The target is a winged helix-turn-helix domain-containing protein from Bacteroidales: MFNMEIIKQNSRRVYDLMKQMYRYTFKELEQATSLDSTDLCLALIELQREGRLEYGKNETGIYYARA

The starting binder is an antibody Fv: VH: QVQLVQSGAEVKKPGASVKVSCKASGYTFLWHQMHWVRQAPGQGLEWMGRINPLFGTTKYAPRLQDRVTMTRDTSTSTVYMELSSLRSEDTAVYYCARLRVFDANYWGQGTTVTVSS VL: DVVMTQSPLSLPVTLGQPASISCKSSQSLDDDDGDSRLNWFQQRPGQSPRRLIYWVSNRDSGVPDRFSGSGSGTDFTLKISRVEAEDVGVYYCMQKSVNLVTFGQGTRLEIK

Here is the predicted structure of the unmutated complex.
Amino acid sequence: MFNMEIIKQNSRRVYDLMKQMYRYTFKELEQATSLDSTDLCLALIELQREGRLEYGKNETGIYYARA
Amino acid sequence: QVQLVQSGAEVKKPGASVKVSCKASGYTFLWHQMHWVRQAPGQGLEWMGRINPLFGTTKYAPRLQDRVTMTRDTSTSTVYMELSSLRSEDTAVYYCARLRVFDANYWGQGTTVTVSS
Amino acid sequence: DVVMTQSPLSLPVTLGQPASISCKSSQSLDDDDGDSRLNWFQQRPGQSPRRLIYWVSNRDSGVPDRFSGSGSGTDFTLKISRVEAEDVGVYYCMQKSVNLVTFGQGTRLEIK
């Protein structure tokens, strides 16, 4: 069972590391945060739920950005 | 190609409710929030709120919070805006809009709602 | 709530001359990185609104370079270096945050 407090802490950390107007790959975010893939996925889903995340698709694949 | 197609014009009496639909196509519906903005005749733009279609969660403008409800149907890629307890001041064109940082914004064609006795 | 106040509300301009529209917010629109969440929209007669500029100074695709934006904090400006007939319409500033979107009152640009 996942701990929602940890997910929310990770989501804030991911958000704060992202620069406005930059588009990130999942791998770039893993490297920047040192979160494993599961923890990063949960953090990104929480950011999307809060309306803080924008993502889409470009020539390098799926990107993530501050909304 | 991104398209937002809204339901047709509505004429309502004061005290009734109206429900406007906005069908999205040309992009991944669940990835992007949908906004509703209205414009009374000769007036400026007023933001009404937004919906996250993945979770169905919403944020509403404080002035409308008690009367507006936004929902979605993920199987038809459609969002809905319902405004209750209509008044003559609610006469406006109602737009759905996808507002993103890195892509062009897309707006529906608008739905005219007329509230008259 | 964040209040957005535009001036002027009506702007008659001679073709080929510059135009300038001011937008002031009741609160700073800056984030911690020094970027400001201020956007500019154009609404031509009978049409849906169209974004011109996002985050102060970034032009959307297809927006002519005669449109430019500047500002920070609470004070922002949209400039048109040489007004053309197709620029007739109403211009709105807009701030967008996670919880709230607010438009200015609009500035009606006309050719005199």
């Amino acid at each position: 069972m996942f701990n929602m407090e940890i997910i929310k802490q990770n989501s804030r950390r991911v958000y704060d590391l992202m620069k406005q107007m930059y588009r990130y790959t999942f791998k770039e975010l893993e490297q920047a945060t040192s979160l494993d893939s599961t923890d990063l996925c949960l953090a990104l889903i929480e950011l999307q739920r809060e309306g803080r995340l924008e993502y889409g698709k470009n020539e390098t694949g799926i990107y993530y950005a501050r909304a | 190609q991104v398209q937002l197609v809204q339901s047709g014009a509505e004429v309502k009496k004061p005290g009734a409710s109206v429900k406007v639909s906005c069908k999205a196509s040309g992009y991944t519906f669940l990835w992007h929030q949908m906004h509703w903005v209205r414009q009374a005749p000769g007036q400026g733009l007023e933001w009404m709120g937004r919906i996250n279609p993945l979770f169905g969660t919403t944020k509403y403008a404080p002035r409308l919070q008690d009367r507006v409800t936004m929902t979605r149907d993920t199987s038809t890629s459609t969002v809905y805006m319902e405004l209750s307890s209509l008044r003559s001041e609610d006469t406006a064109v109602y737009y759905c809009a996808r507002l993103r940082v890195f892509d062009a914004n897309y707006w529906g064609q608008g739905t005219t709602v007329t509230v008259s006795s | 709530d964040v209040v957005m106040t535009q001036s002027p509300l009506s702007l008659p301009v001679t073709l080929g001359q510059p135009a300038s529209i001011s937008c002031k917010s009741s609160q700073s629109l800056d984030d911690d990185d020094g970027d400001s969440r201020l956007n500019w929209f154009q609404q031509r007669p009978g049409q849906s609104p169209r974004r011109l500029i996002y985050w102060v100074s970034n032009r959307d695709s297809g927006v002519p370079d005669r449109f430019s934006g500047s500002g920070s904090g609470t004070d922002f400006t949209l400039k048109i270096s040489r007004v053309e007939a197709e620029d007739v319409g109403v211009y709105y500033c807009m701030q967008k945050s996670v919880n709230l979107v607010t438009f200015g009152q609009g500035t009606r640009l006309e050719i005199k």

The site spans target K19 to R23, the helix bearing I45, Q48 and R49, and the strands around E54 and A65. Binder residues are always marked heavy or light, unmarked residues are the target's, and numbering is sequential along each chain. All structures and binding outcomes here are computed, with no experiment behind them.

Initially, heavy R100 forms a salt bridge with E54, and heavy F102 lies against M21, Y22, R23 and A65. Heavy W31 covers Y55, heavy F55 meets the helix, and light W55 rests on Q20 and M21. Each mutant is compared with the reference, the best design so far.

Heavy L54->M/R100->A/V101->N/F102->N is predicted to bind worse. No reliable pose emerges. Losing the salt bridge and the aromatic packing of CDR-H3 is a plausible cause, but the swaps cannot be judged separately.

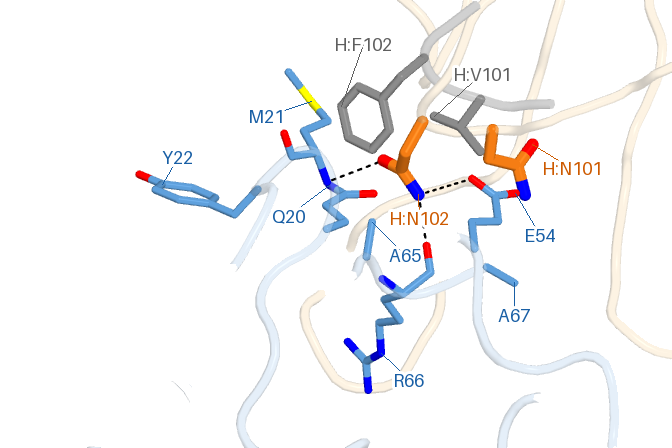
Heavy F102->N/V101->N near M21, E54 and A65, with old side chains gray, new ones orange and target residues blue. These views use one predicted model apiece and draw its polar contacts as dashes; the text goes by what most predictions agree on, which may be fewer bonds.

With heavy W31->V/V101->I, predicted binding is about the same. The small valine gives up the tryptophan's packing on Y55, G56 and I62, while the isoleucine preserves the contacts with E54 and A67. New light-chain contacts at K19 and Q20 may compensate. Neither swap is kept.

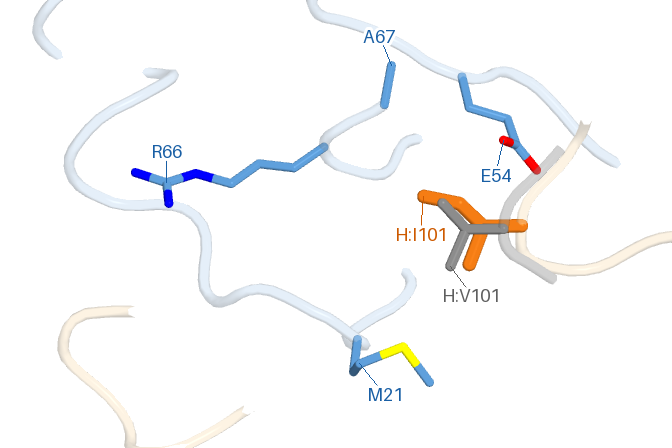
Heavy V101->I beside E54 and A67.

Heavy Q33->L/light Y54->I also leaves predicted binding essentially unchanged. The leucine settles against G51, and the isoleucine replaces the ring on M21, apparently trading one nonpolar contact for another. The reference stands.

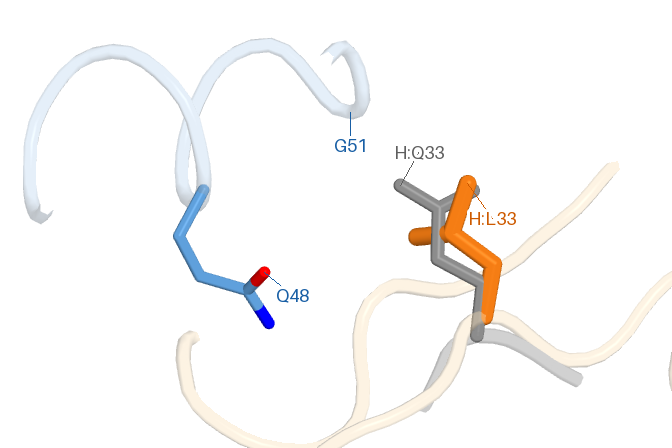
Heavy Q33->L beside Q48 and G51.

Heavy R100->Y is predicted to bind far worse. The arginine pairs with E54 and hydrogen-bonds to Y63 and the Y55 backbone. Tyrosine lacks its charge and its spread of donors, which may be why the mutant has no dependable pose.

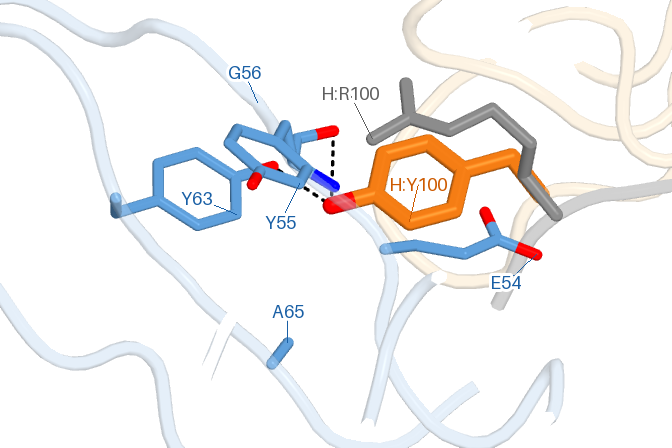
Heavy R100->Y with E54, Y55 and Y63.

For heavy F102->Y/light D31->L, the prediction is worse binding. A hydroxyl is added to a well-packed ring, and an aspartate grazing Q20 and R66 turns nonpolar. Either could matter, as the placement is uncertain.

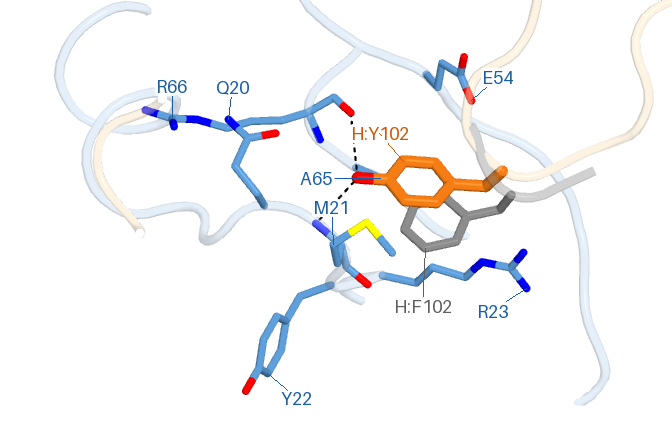
Heavy F102->Y among M21, Y22, R23 and A65.

Heavy F55->Y is expected to bind far worse. The phenylalanine lies on I45 and R49, where an added hydroxyl might be crowded or lack a partner. Without a trustworthy pose, that remains a guess.

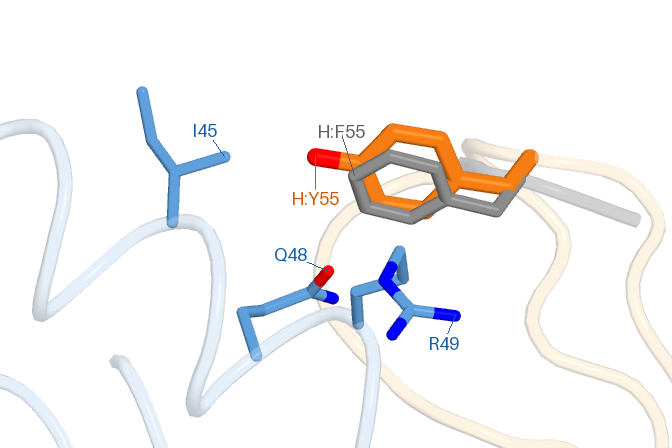
Heavy F55->Y beside I45, Q48 and R49.

Heavy H32->Y makes predicted binding worse. The histidine only brushes Y55, and the mutant cannot be placed reliably, so the contacts do not explain the loss.

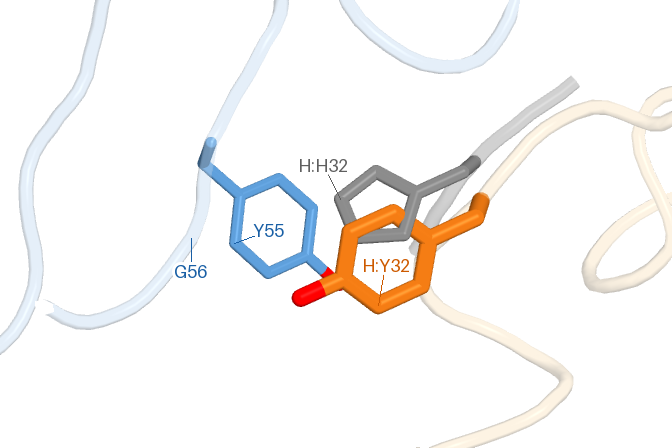
Heavy H32->Y near Y55 and G56.

The mutant heavy R50->F/L54->H/F55->M/light N58->Y is predicted to bind far worse. Of the replaced residues, only heavy F55 makes substantial contact, on I45 and R49. Losing its ring may contribute, but no convincing pose is available to show this.

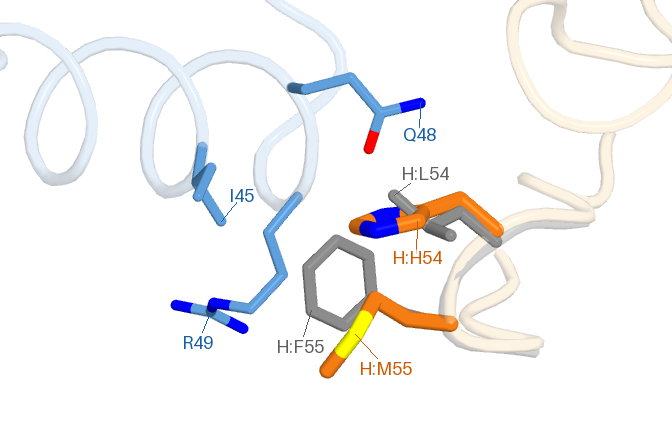
Heavy F55->M/L54->H laid onto the reference pose, near I45, Q48 and R49.

Light W55->N/V98->Y is predicted to bind better and becomes the reference. Where the valine simply touches R52, the tyrosine also hydrogen-bonds to it, a good match for arginine's nonpolar stem and polar tip. Light N55 keeps the contact with M21 but releases Q20, and heavy Q33 gains a bond to the G51 backbone.

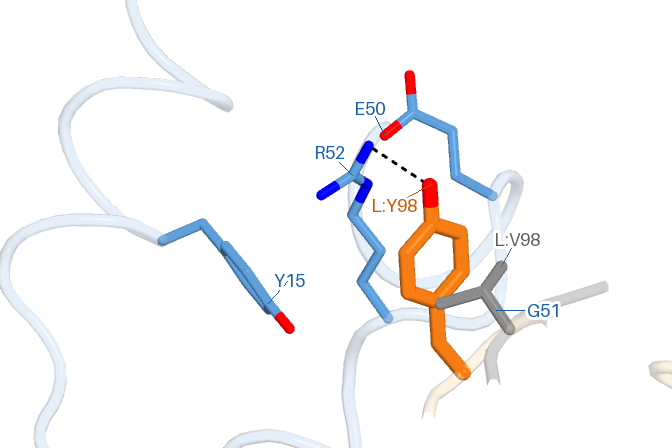
Light V98->Y with Y15, G51 and R52.

Worse binding is predicted for heavy T57->Q/V101->Y. The glutamine leans on R49 but loses the threonine's hydrogen bond to its backbone. The tyrosine retains the backbone bond to E54 and reaches Q20 and M21, so extra packing does not guarantee a gain.

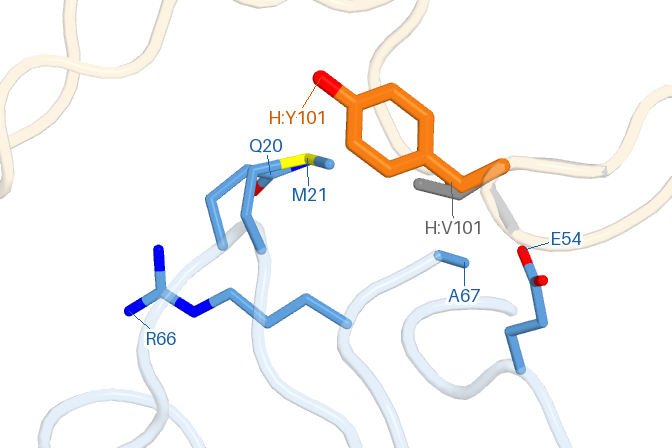
Heavy V101->Y near Q20, M21 and E54.

Heavy F55->N/F102->L is likewise predicted to bind worse. The asparagine leaves Q48 and scarcely reaches R49. The leucine loses A65, and its backbone bond shifts from E54 to R23. Smaller side chains seem to cover these surfaces less well than the rings.

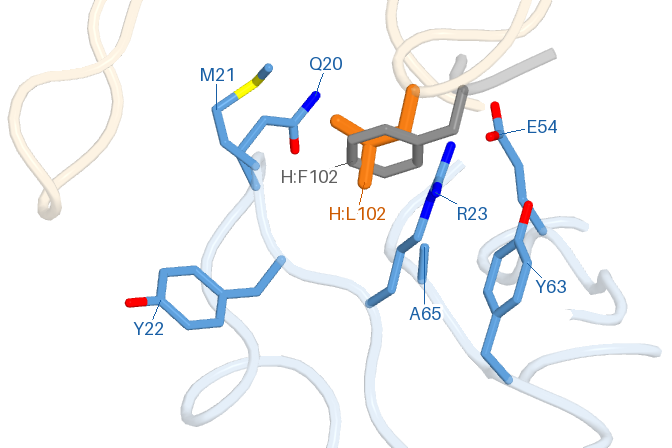
Heavy F102->L among M21, R23 and A65.

Heavy V101->N gives better predicted binding and is carried forward. The backbone bond to E54 survives, while the asparagine adds packing on M21 and a hydrogen bond to the R66 backbone. Light L29 also bonds to Q20, and light D33 pairs with K19. A small amide probably suits this spot because it can satisfy exposed backbone. The same swap appears in the first mutant, showing how a combination can hide a useful change.

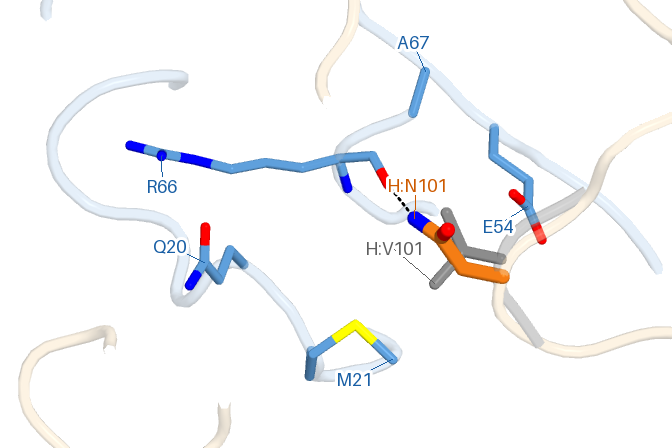
Heavy V101->N with M21, E54 and R66.

The reversion light N55->W is predicted to bind worse. Tryptophan regains Q20, but light L29 and light R37 lose their hydrogen bonds to that residue, and heavy N101 leaves M21. The bulky ring appears to obstruct its neighbours, and the asparagine stays.

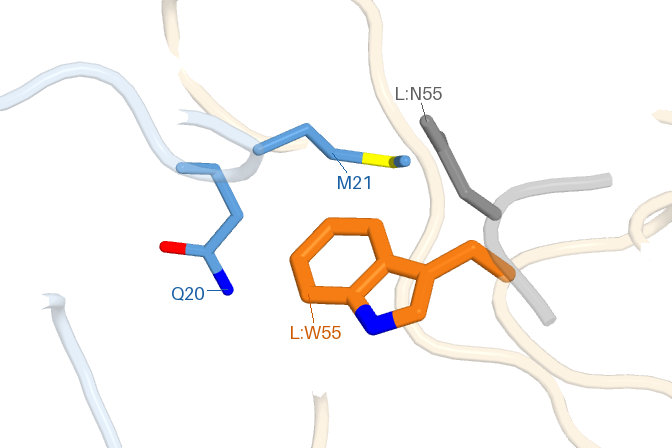
Light N55->W beside Q20 and M21.

With heavy L54->I/F102->E/light D30->R/R37->S, predicted binding is far worse. The mutant has no credible pose. Likely liabilities are a carboxylate replacing the ring near M21 and A65, and a serine too short to reproduce the arginine's bond to Q20.

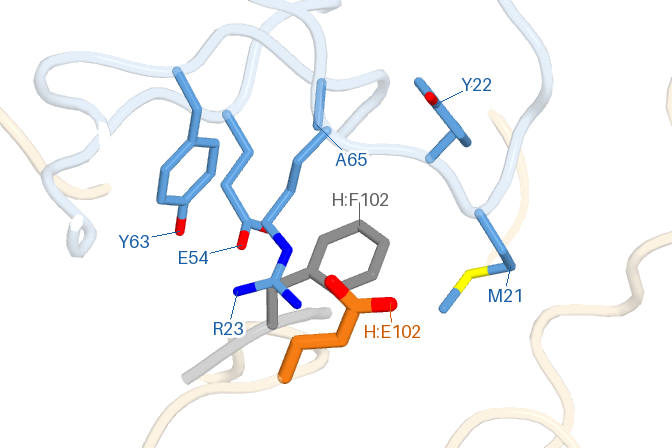
Heavy F102->E laid onto the reference pose, near M21, R23 and A65.

Heavy Q33->N/N52->S/L54->P/light R37->Y is predicted to bind better, making it the new reference. Heavy N33 keeps the bond to the G51 backbone and adds packing and a backbone hydrogen bond with E54. Heavy P54 sits against Q48, which the leucine only skims. Heavy S52 gives up a bond to the Q48 backbone, and light Y37 touches Q20 without bonding to it.

Elsewhere, heavy W31 bonds backbone to backbone with Y55 and heavy D103 forms a salt bridge with R23, although heavy R100 loses its bond to Y63 and heavy N101 its bond to E54. The gain may come from the loops resettling along the strand, and no single swap can claim it.

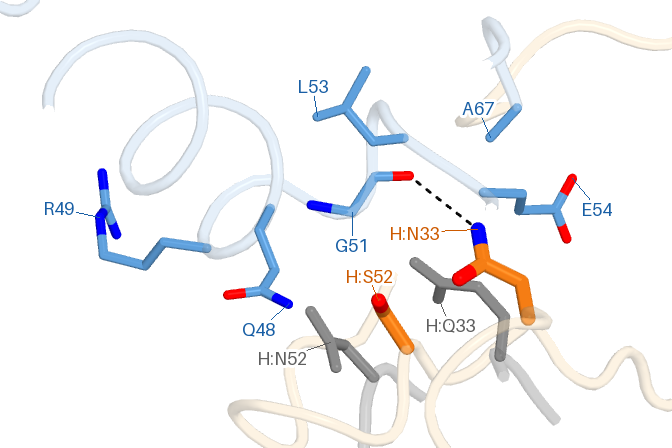
Heavy Q33->N/N52->S with Q48, G51 and E54.

Heavy N33->R/L99->S is expected to bind far worse. A long arginine may not fit where the asparagine meets G51 and E54. The leucine hardly reaches E54 but could support its own loop. Both ideas are tentative, since the pose is unresolved.

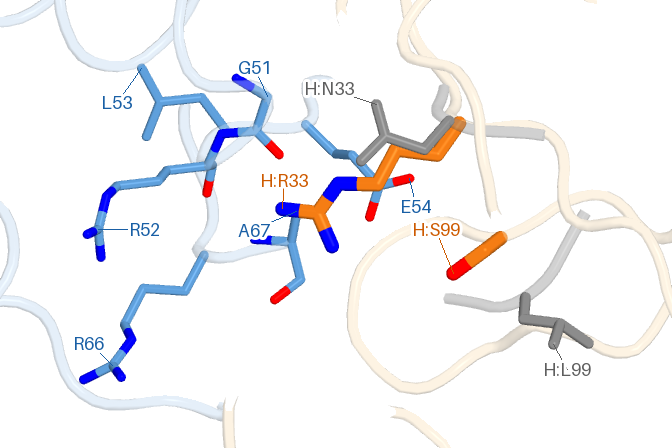
Heavy N33->R/L99->S laid onto the reference pose, near G51, R52 and E54.

Far worse binding is also predicted for heavy L30->V/F55->S/R100->Y/light N55->R. Heavy Y100 still touches E54, but the salt bridge and the bond to the Y55 backbone vanish, and heavy D103 loses R23 and Y63. Heavy S55 trades packing on Q48 for a bond to the R49 backbone, while the other swapped positions change little. The earlier result for heavy R100->Y alone makes it the leading suspect.

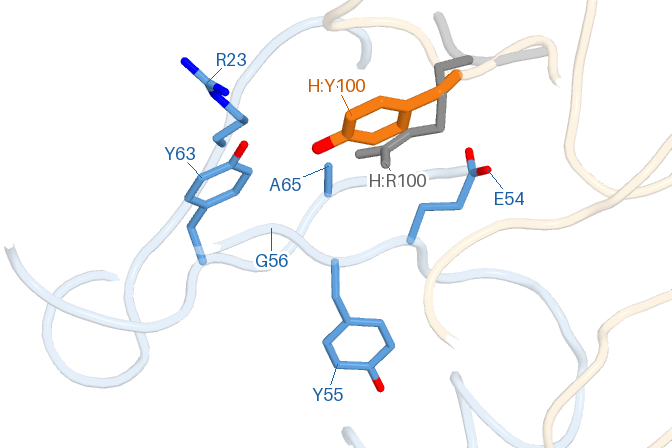
Heavy R100->Y near R23, E54, Y55 and Y63.

Heavy P54->S/F102->E is predicted to bind worse. Both residues keep their packing partners and gain hydrogen bonds, the serine to Q48 and the glutamate's backbone to R23. However, heavy R100 loses its salt bridge with E54 and heavy N101 its bond to R66. The added negative charge may disturb the pairing around E54.

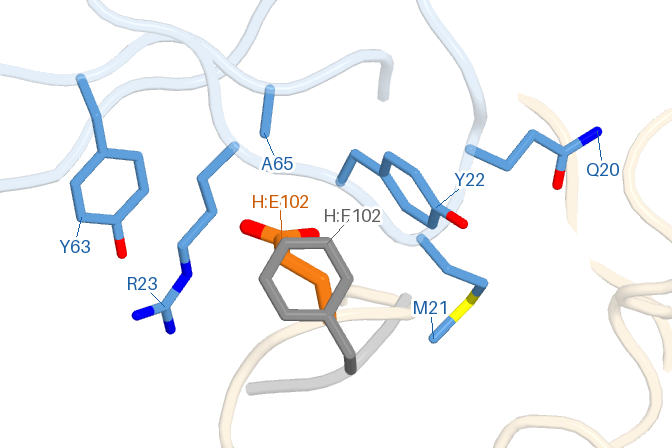
Heavy F102->E among M21, R23 and A65.

The best design overall carries heavy Q33->N/N52->S/L54->P/V101->N and light R37->Y/W55->N/V98->Y. It has a confidently modelled interface and is predicted to bind far better than the start.

Its sequence is: VH: QVQLVQSGAEVKKPGASVKVSCKASGYTFLWHNMHWVRQAPGQGLEWMGRISPPFGTTKYAPRLQDRVTMTRDTSTSTVYMELSSLRSEDTAVYYCARLRNFDANYWGQGTTVTVSS VL: DVVMTQSPLSLPVTLGQPASISCKSSQSLDDDDGDSYLNWFQQRPGQSPRRLIYNVSNRDSGVPDRFSGSGSGTDFTLKISRVEAEDVGVYYCMQKSYNLVTFGQGTRLEIK

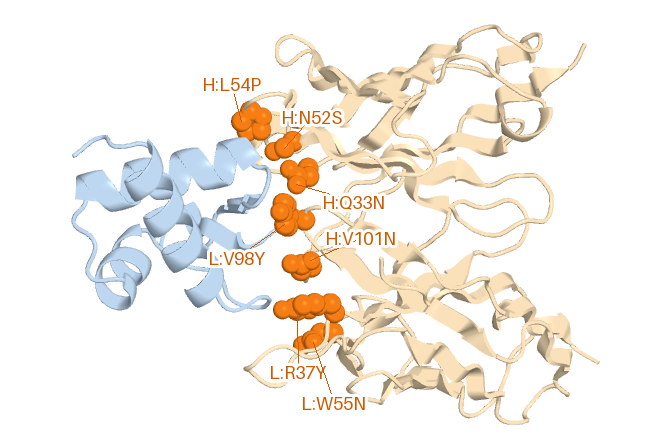
The final complex, with the target pale blue, the binder pale orange and side chains that differ from the start as orange spheres.

Against this target, the predictions favor an interface centred on E54 and its strand. Heavy R100 supplies the positive charge, while small amides at heavy 33 and 101 bond to the backbone of G51 and R66. Around them, the favored designs keep phenylalanine at heavy 102 against M21, R23 and A65, and at heavy 55 against the helix. The best also pairs heavy D103 with R23, places a tyrosine at light 98 on R52, and has a compact asparagine at light 55 beside M21.

Single swaps argue against tyrosine at heavy 32, 55 or 100, and against tryptophan at light 55. Every mutant replacing heavy F102 is also predicted to bind worse, though always alongside other swaps. More broadly, the predictions discourage added bulk or charge that gains a local contact at the expense of the salt bridge to E54.